Engineer: Let's start with the surface the binder covers. It is a patch of helices and loops on a DUF3310 domain-containing protein from the Terrabacteria group, and the binder is a 67-residue minibinder.
Target sequence: MTDNINHPEHYESGPYECILLTEKCSFNVGNMIKYVWRHRLKNHPVEDLQKALWYARRAKEDSEAFGPCRRAFRYTSNMDTGTFEWPGTDFKTLLNIKKNFCQTPAEKQFYDALMTENSDKAIEALETLIKEAEQ
Starting binder, the first reference: GKLSREELKRILKELAKRILELASDLDAFKEFAGIDIDDEDIQKKFQEVFRYLFQAYREVKREYERQ

Backbone model:
Amino acid sequence: MTDNINHPEHYESGPYECILLTEKCSFNVGNMIKYVWRHRLKNHPVEDLQKALWYARRAKEDSEAFGPCRRAFRYTSNMDTGTFEWPGTDFKTLLNIKKNFCQTPAEKQFYDALMTENSDKAIEALETLIKEAEQ
Amino acid sequence: GKLSREELKRILKELAKRILELASDLDAFKEFAGIDIDDEDIQKKFQEVFRYLFQAYREVKREYERQ
């Protein structure tokens, strides 16, 4: 249920705001994650997944990390704090929490691929998600 | 203000600890008790608890960074 009448679903159900993941990533990887995260919340899940795949392929072509990026707005150095990834939440911890709420094995496989920054497996999971959503 | 930078850091560590413990408990429910976490109402409640903890963490972190 939404928080109030004037507060649109900001937009997402989930254990935390998606921005906690995407703010740590490049533009392309962040958008890929955003579109996977929200595809079940919108009227056009196939279109969202196709956008995610487009960004994933672009990120891979540009050799971008499928994980935290030094140029990201909220990049955190693992060297600085060393605890539940102070000053914030560790990227892998966020992924592990999110996986508890995935609705399909392919969705879980997508977030699993990000645990190892495996672009090929992330793209494979996306292709599976699209195939499933088209059926 | 009221809370020192060191006290805010301690609170952040405690909130992070709580988040990790909740995640571990959720895994244990599935593994040992066979509890059906796929129930939408139960999932929503766990998501709300996580969301509360993360929101609190972010608010304390903002104060810490302001100082």
What does that patch offer?

Analyst: Mostly greasy and aromatic side chains, with some polar and acidic ones. On the target, one loop runs from Y11 to E17, and another contributes W86, P87, G88 and T89. Helices add I19, L20, E23 and the stretch from T93 to F101. Two binder helices cover all this. Every effect on binding discussed here, like every structure, comes from a prediction model; none was measured in a laboratory.

Engineer: The first round joins two substitutions, K9E/F50V. Claim: the variant and the reference are predicted to bind about equally. True or false?

Analyst: False; the variant is predicted to bind far worse, so the reference stays. In the reference, binder K9 on helix 1 lies against target W86, and binder F50 on helix 2 fills in against P15, I97 and F101. The variant has no reliable modelled pose, so its new contacts can't be read. Valine is smaller than phenylalanine and may fill that greasy site poorly, but the pair doesn't separate this from the charge reversal at K9.

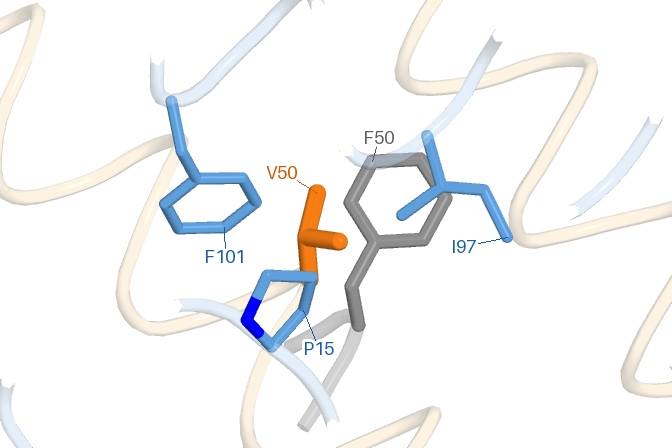
Close-up of F50V, with the old side chain gray, the new one orange and target residues P15, I97 and F101 blue. In every panel, a dashed line is a polar contact in that particular model; the description keeps to bonds found in a majority of the models.

Engineer: Next is I35D, in the loop between the helices. Is it a predicted upgrade or a downgrade?

Analyst: An upgrade, by prediction, and D35 joins the reference. Yet neither I35 nor D35 has a lasting contact with the target, and elsewhere binder Q43 loses F101 and F54 loses T89. The contacts therefore don't explain the gain.

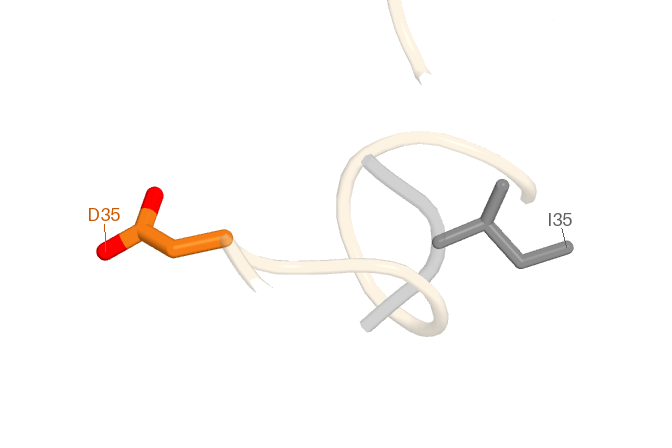
Close-up of I35D, the old binder laid onto the new pose, with no target residue near enough to be drawn.

Engineer: Does A23V/F46G impair predicted binding?

Analyst: Yes, the predicted loss is large, and the reference is kept. Binder A23, on helix 1, sits against target I97; F46, on helix 2, only grazes F101. The variant's pose is too uncertain to show what replaces them. Glycine removes a whole aromatic side chain, which may cost greasy surface, though valine at 23 could share the blame.

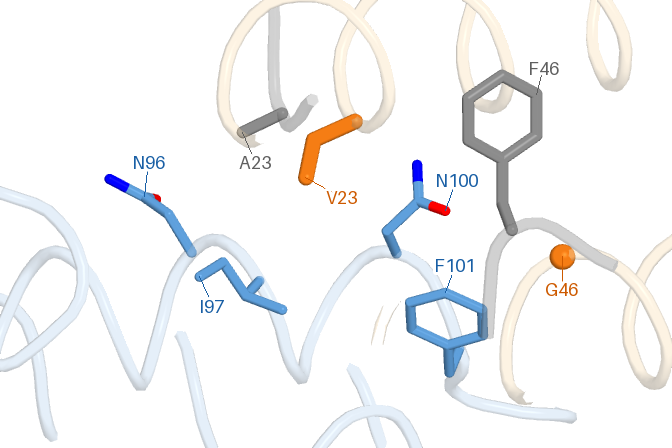
Close-up of A23V and F46G, with target residues N96, I97, N100 and F101.

Engineer: Now I19Q/E59Q. Claim: it and the reference are predicted to bind equally well. True or false?

Analyst: False; it is predicted to bind far worse and is dropped. On helix 1, binder I19 rests on target G88, and Q19 instead hydrogen-bonds to the G88 backbone. E59, on helix 2, has no steady target contact before or after. Binder L12 gains W86, but L20 loses G88, A23 loses I97 and K30 loses its hydrogen bond to N100. Polar glutamine may suit this spot less than greasy isoleucine, although E59Q isn't ruled out.

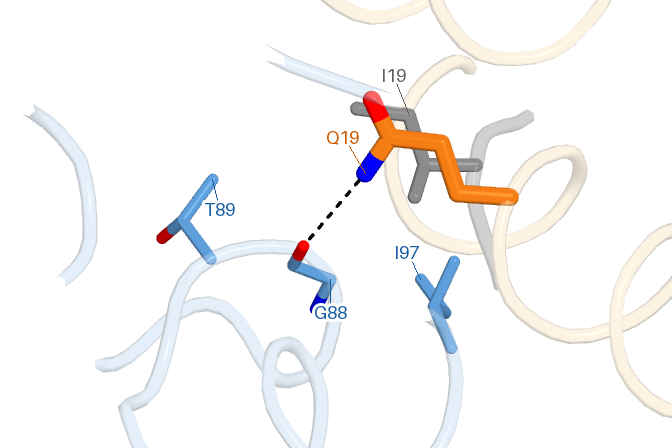
Close-up of I19Q, with target residues G88, T89 and I97.

Engineer: What about A16G on helix 1: predicted upgrade or downgrade?

Analyst: Neither; it is a sideways move in the predictions, and the reference doesn't change. A16 brushes target W86, P87, G88 and T89, while G16 brushes only P87 and G88. Alanine's side chain is so small that losing it probably costs little.

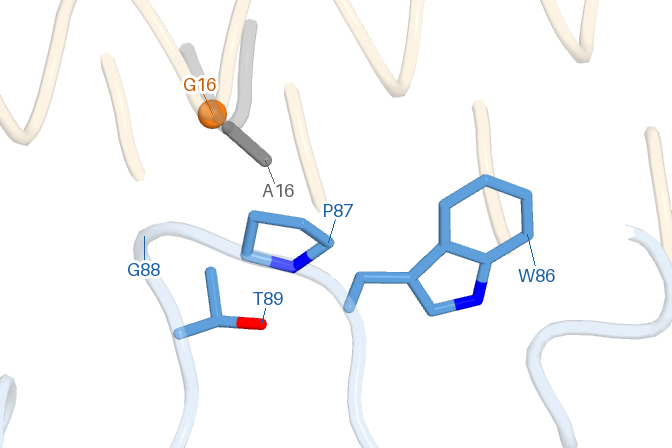
Close-up of A16G, with target residues W86, P87, G88 and T89.

Engineer: Does K61N, on helix 2, impair predicted binding?

Analyst: Yes, it is predicted to bind worse, so K61 stays. Binder K61 lies along target M79, whereas N61 just grazes S77. Binder Y64 also leaves M79, and K30 loses its hydrogen bond to N100. Asparagine is shorter than lysine and uncharged, which likely limits its reach here.

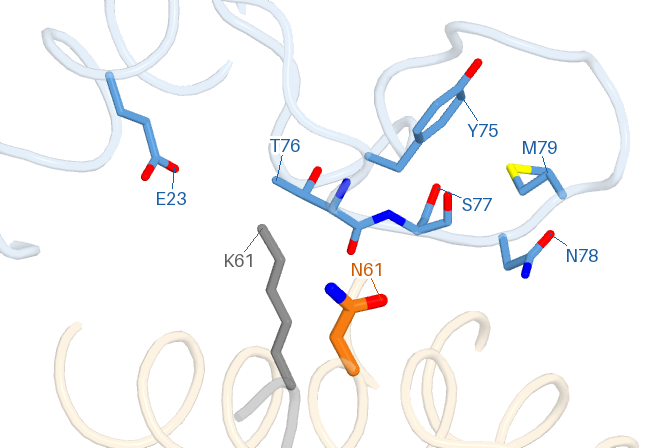
Close-up of K61N, with target residues E23, Y75, T76, S77, N78 and M79.

Engineer: K13Y puts an aromatic ring on helix 1. Claim: predicted binding is unchanged. True or false?

Analyst: False; the variant is predicted to bind worse, and K13 remains. K13 rests against target W86, but Y13 holds no steady contact with the target. Binder L12 picks up W86 and F54 picks up T89, which apparently doesn't make up for it. An aromatic side chain helps only if it reaches its partner, and this one seems not to.

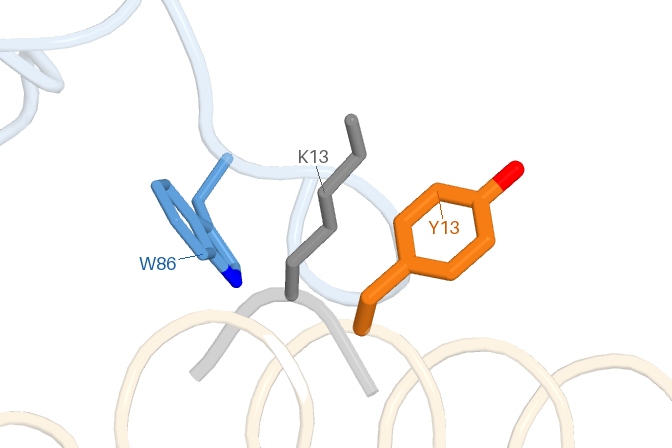
Close-up of K13Y, with target residue W86.

Engineer: And Y57I, on helix 2? Upgrade or downgrade?

Analyst: Neither; predicted binding is about the same, and the reference keeps Y57. Both side chains sit against target T89, so isoleucine probably supplies enough greasy surface. Binder K9 loses a salt bridge with D80, with no clear predicted penalty.

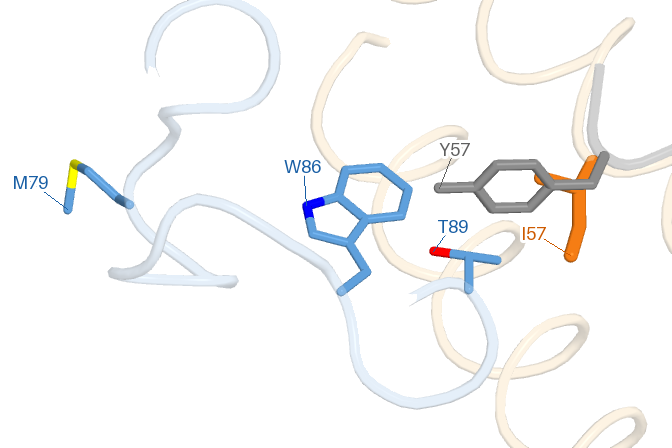
Close-up of Y57I, with target residues M79, W86 and T89.

Engineer: The next round is F50N/R51N. Does it impair predicted binding?

Analyst: Yes, severely in the predictions, and it isn't adopted. Binder F50 covers P15, I97 and F101. Its neighbor R51 contacts E12, hydrogen-bonds to the G14 backbone and pairs backbone to backbone with P15. The variant again lacks a trustworthy pose. Asparagine is polar at a greasy site and lacks arginine's charge and length at the other, so either change could be responsible.

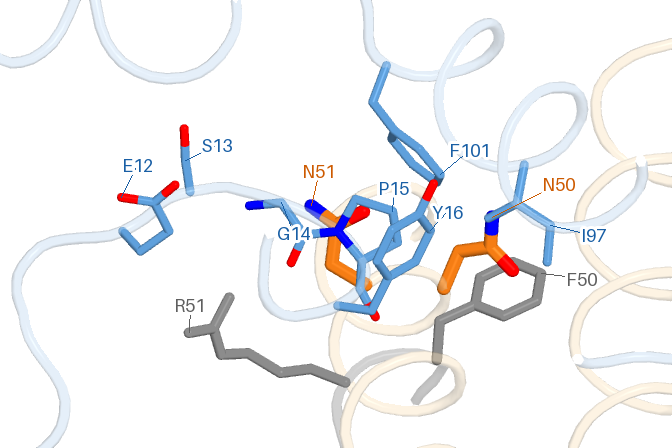
Close-up of R51N and F50N, the variant laid onto the earlier design's pose, with target residues E12, S13, G14, P15, Y16, I97 and F101.

Engineer: Now A23S/K61R. Claim: the pair leaves predicted binding where it was. True or false?

Analyst: False; the pair is predicted to bind better, so S23 and R61 enter the reference. S23 keeps the contact with target I97 and adds a hydrogen bond to N96. R61 trades M79 for N78 and a salt bridge with E23. Binder Q43 also regains F101 and bonds to the N100 backbone, while E65 bonds to S77. The added polar and charged partners plausibly help, but the two substitutions can't be credited separately.

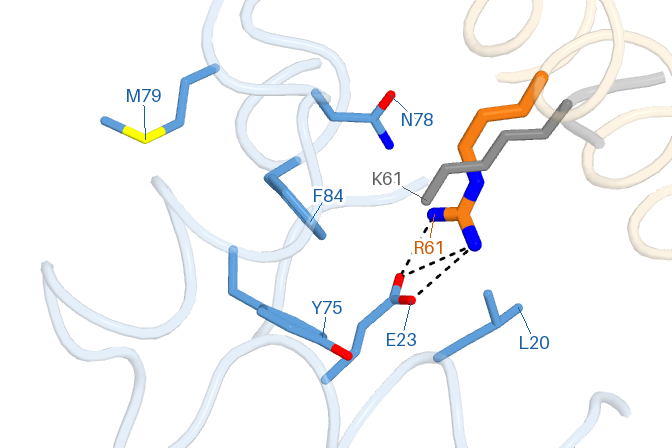
Close-up of K61R, with target residues L20, E23, Y75, N78, M79 and F84.

Engineer: Q43M/Q47M changes two helix 2 glutamines. Predicted upgrade or downgrade?

Analyst: An upgrade, by prediction, and both methionines are carried forward. M43 gives up the hydrogen bond to the N100 backbone but stays against target F101. M47 keeps G14, P15 and F101. Methionine is greasier than glutamine, which likely suits these neighbors, though the pair doesn't show which position matters more.

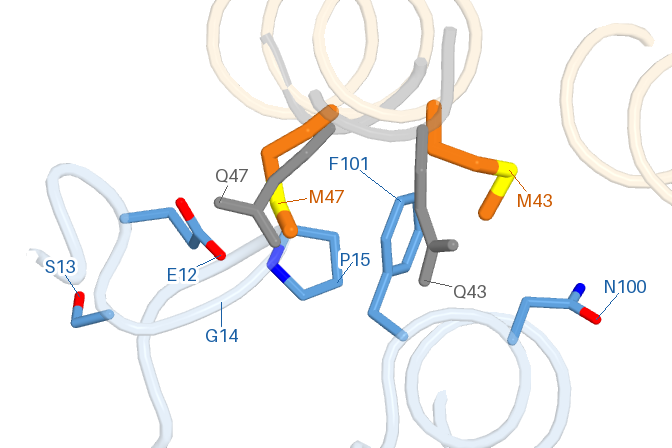
Close-up of Q47M and Q43M, with target residues E12, S13, G14, P15, N100 and F101.

Engineer: Does A16S/R58L impair predicted binding?

Analyst: No; it is predicted to be left intact, and the reference stands. S16 gains a hydrogen bond to target T89. On helix 2, R58 has a salt bridge with E17 and lies on L20; L58 loses the charge pairing but still touches both residues. Leucine's greasy contact may offset the lost charge, or S16 may.

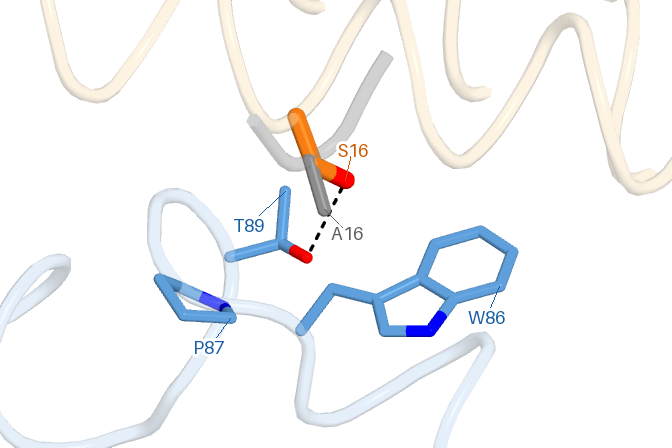
Close-up of A16S, with target residues W86, P87 and T89.

Engineer: S4T/Y57F is next. Claim: it matches the reference in predicted binding. True or false?

Analyst: False; it is predicted to bind worse and goes no further. S4, in a loop, has no steady target contact, and neither does T4. F57 keeps T89 and even adds W86, as does binder Y64. Meanwhile K13 loses W86, I19 loses G88 and L20 loses P87. Those helix 1 losses may outweigh the gains, but the cause isn't isolated.

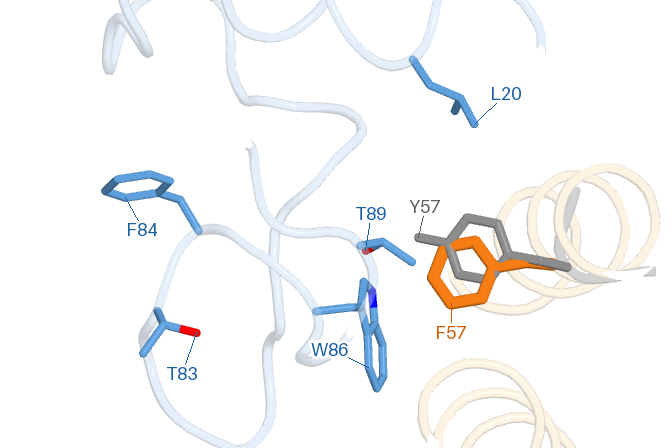
Close-up of Y57F, with target residues L20, T83, F84, W86 and T89.

Engineer: A16G returns, on the updated reference. Upgrade or downgrade?

Analyst: Neither; predicted binding is again about level, and A16 stays. As before, glycine keeps the light touch on target P87 and G88 but not on W86 or T89. So small a contact probably carries little weight.

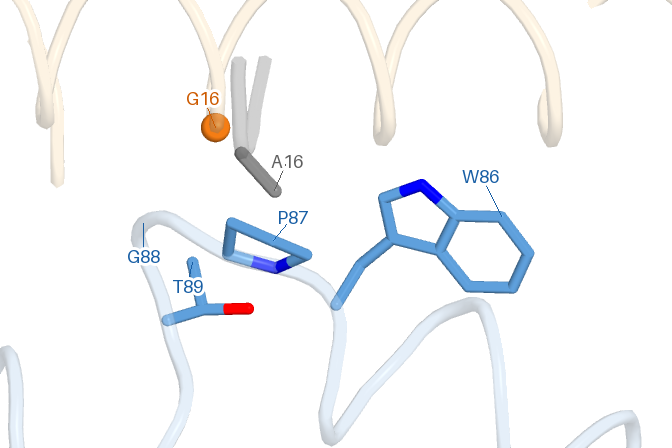
Close-up of A16G on the updated reference, with target residues W86, P87, G88 and T89.

Engineer: Does K9A/R58M impair predicted binding?

Analyst: No, it is predicted to be about the same, and the reference is unchanged. K9 has a salt bridge with target D80 and contacts W86, which A9 merely grazes. M58 loses the salt bridge with E17 but keeps L20. Neither salt bridge looks essential in this pairing, perhaps because the greasy contact at 58 survives.

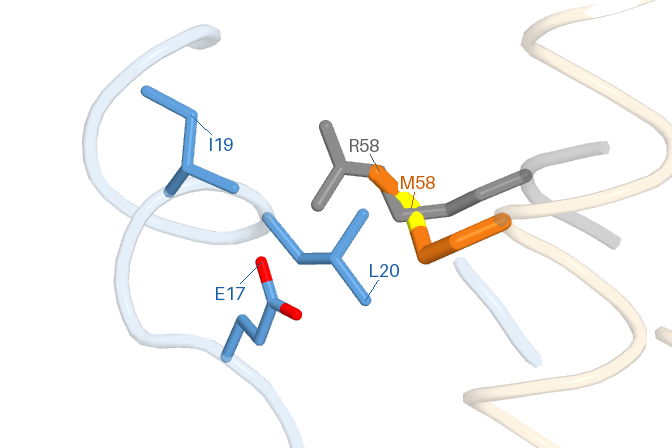
Close-up of R58M, with target residues E17, I19 and L20.

Engineer: K13N, then. Claim: predicted binding holds steady. True or false?

Analyst: False; it is predicted to bind worse, so K13 is retained. N13 only skims target W86, and binder L20 loses P87. Binder Y57 gains W86 and a hydrogen bond to T89, and F54 gains T89. Asparagine's shorter side chain probably covers the tryptophan less well than lysine's.

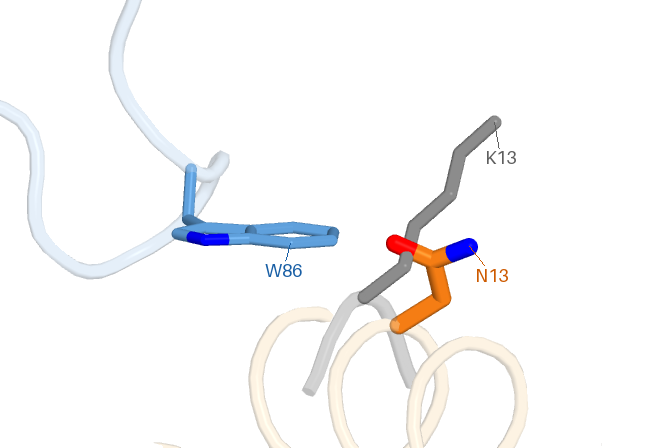
Close-up of K13N, with target residue W86.

Engineer: And K13N/A16G together: upgrade or downgrade?

Analyst: Neither; the pair is predicted to be level with the reference, which stays. N13 still only skims W86, now with P87, and G16 grazes P87 and G88. Binder L20 loses P87 and M47 loses P15, while Y57 and Y64 both gain W86. Those gains may compensate, but the contacts don't settle why this pair fares better than K13N alone.

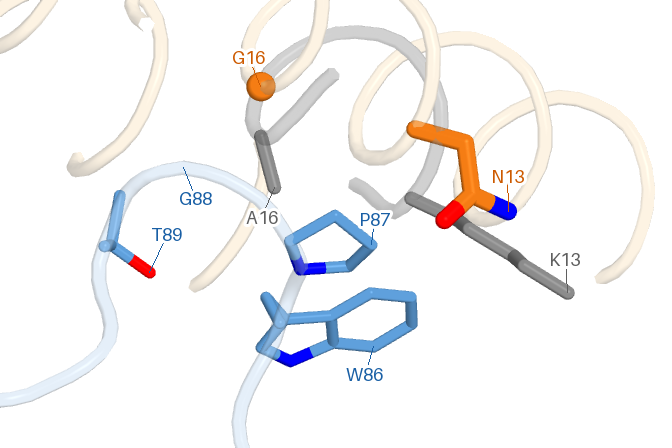
Close-up of A16G and K13N, with target residues W86, P87, G88 and T89.

Engineer: Which design leads overall?

Analyst: The reference carrying A23S, I35D, Q43M, Q47M and K61R. It is predicted to bind far better than the starting binder, with a confident modelled interface.
Final binder: GKLSREELKRILKELAKRILELSSDLDAFKEFAGDDIDDEDIMKKFMEVFRYLFQAYREVRREYERQ

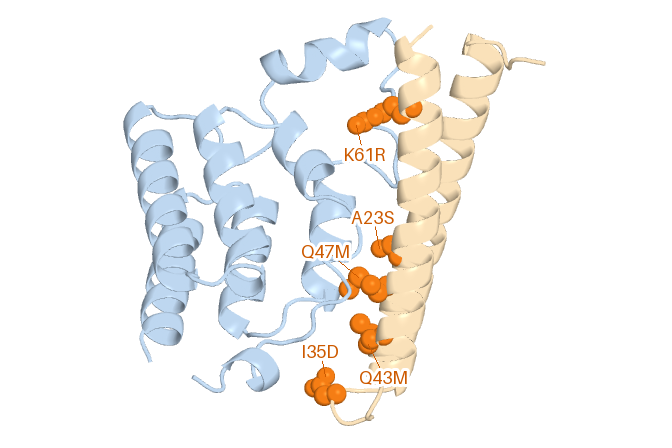
The whole final complex, target pale blue and binder pale orange, with side chains that differ from the start as orange spheres.

Engineer: So what does this target want from a binder?

Analyst: The predictions favor a greasy core on helix 2. F50 should stay large and aromatic against P15, I97 and F101, since both pairs that replaced it fell far behind. Methionines at 43 and 47 suit the same area, judged as a pair. R51 is best left alone, though it was never tested by itself.

On helix 1, keep I19 greasy near G88 and keep lysine at 13 beside W86; tyrosine and asparagine there both look worse alone, although A16G appears to offset the asparagine. A small serine at 23 can meet N96 and I97, and a long basic side chain at 61 suits the area around E23, with arginine supported only alongside that serine.

Some positions are forgiving. Position 16 accepts glycine, 57 accepts isoleucine, and 58 seems to accept leucine or methionine. Aspartate at 35 helps for reasons the contacts don't show. What to avoid is shrinking or polarizing the greasy core, and probably placing an acid at 9, near D80, though that charge reversal was only tried together with F50V.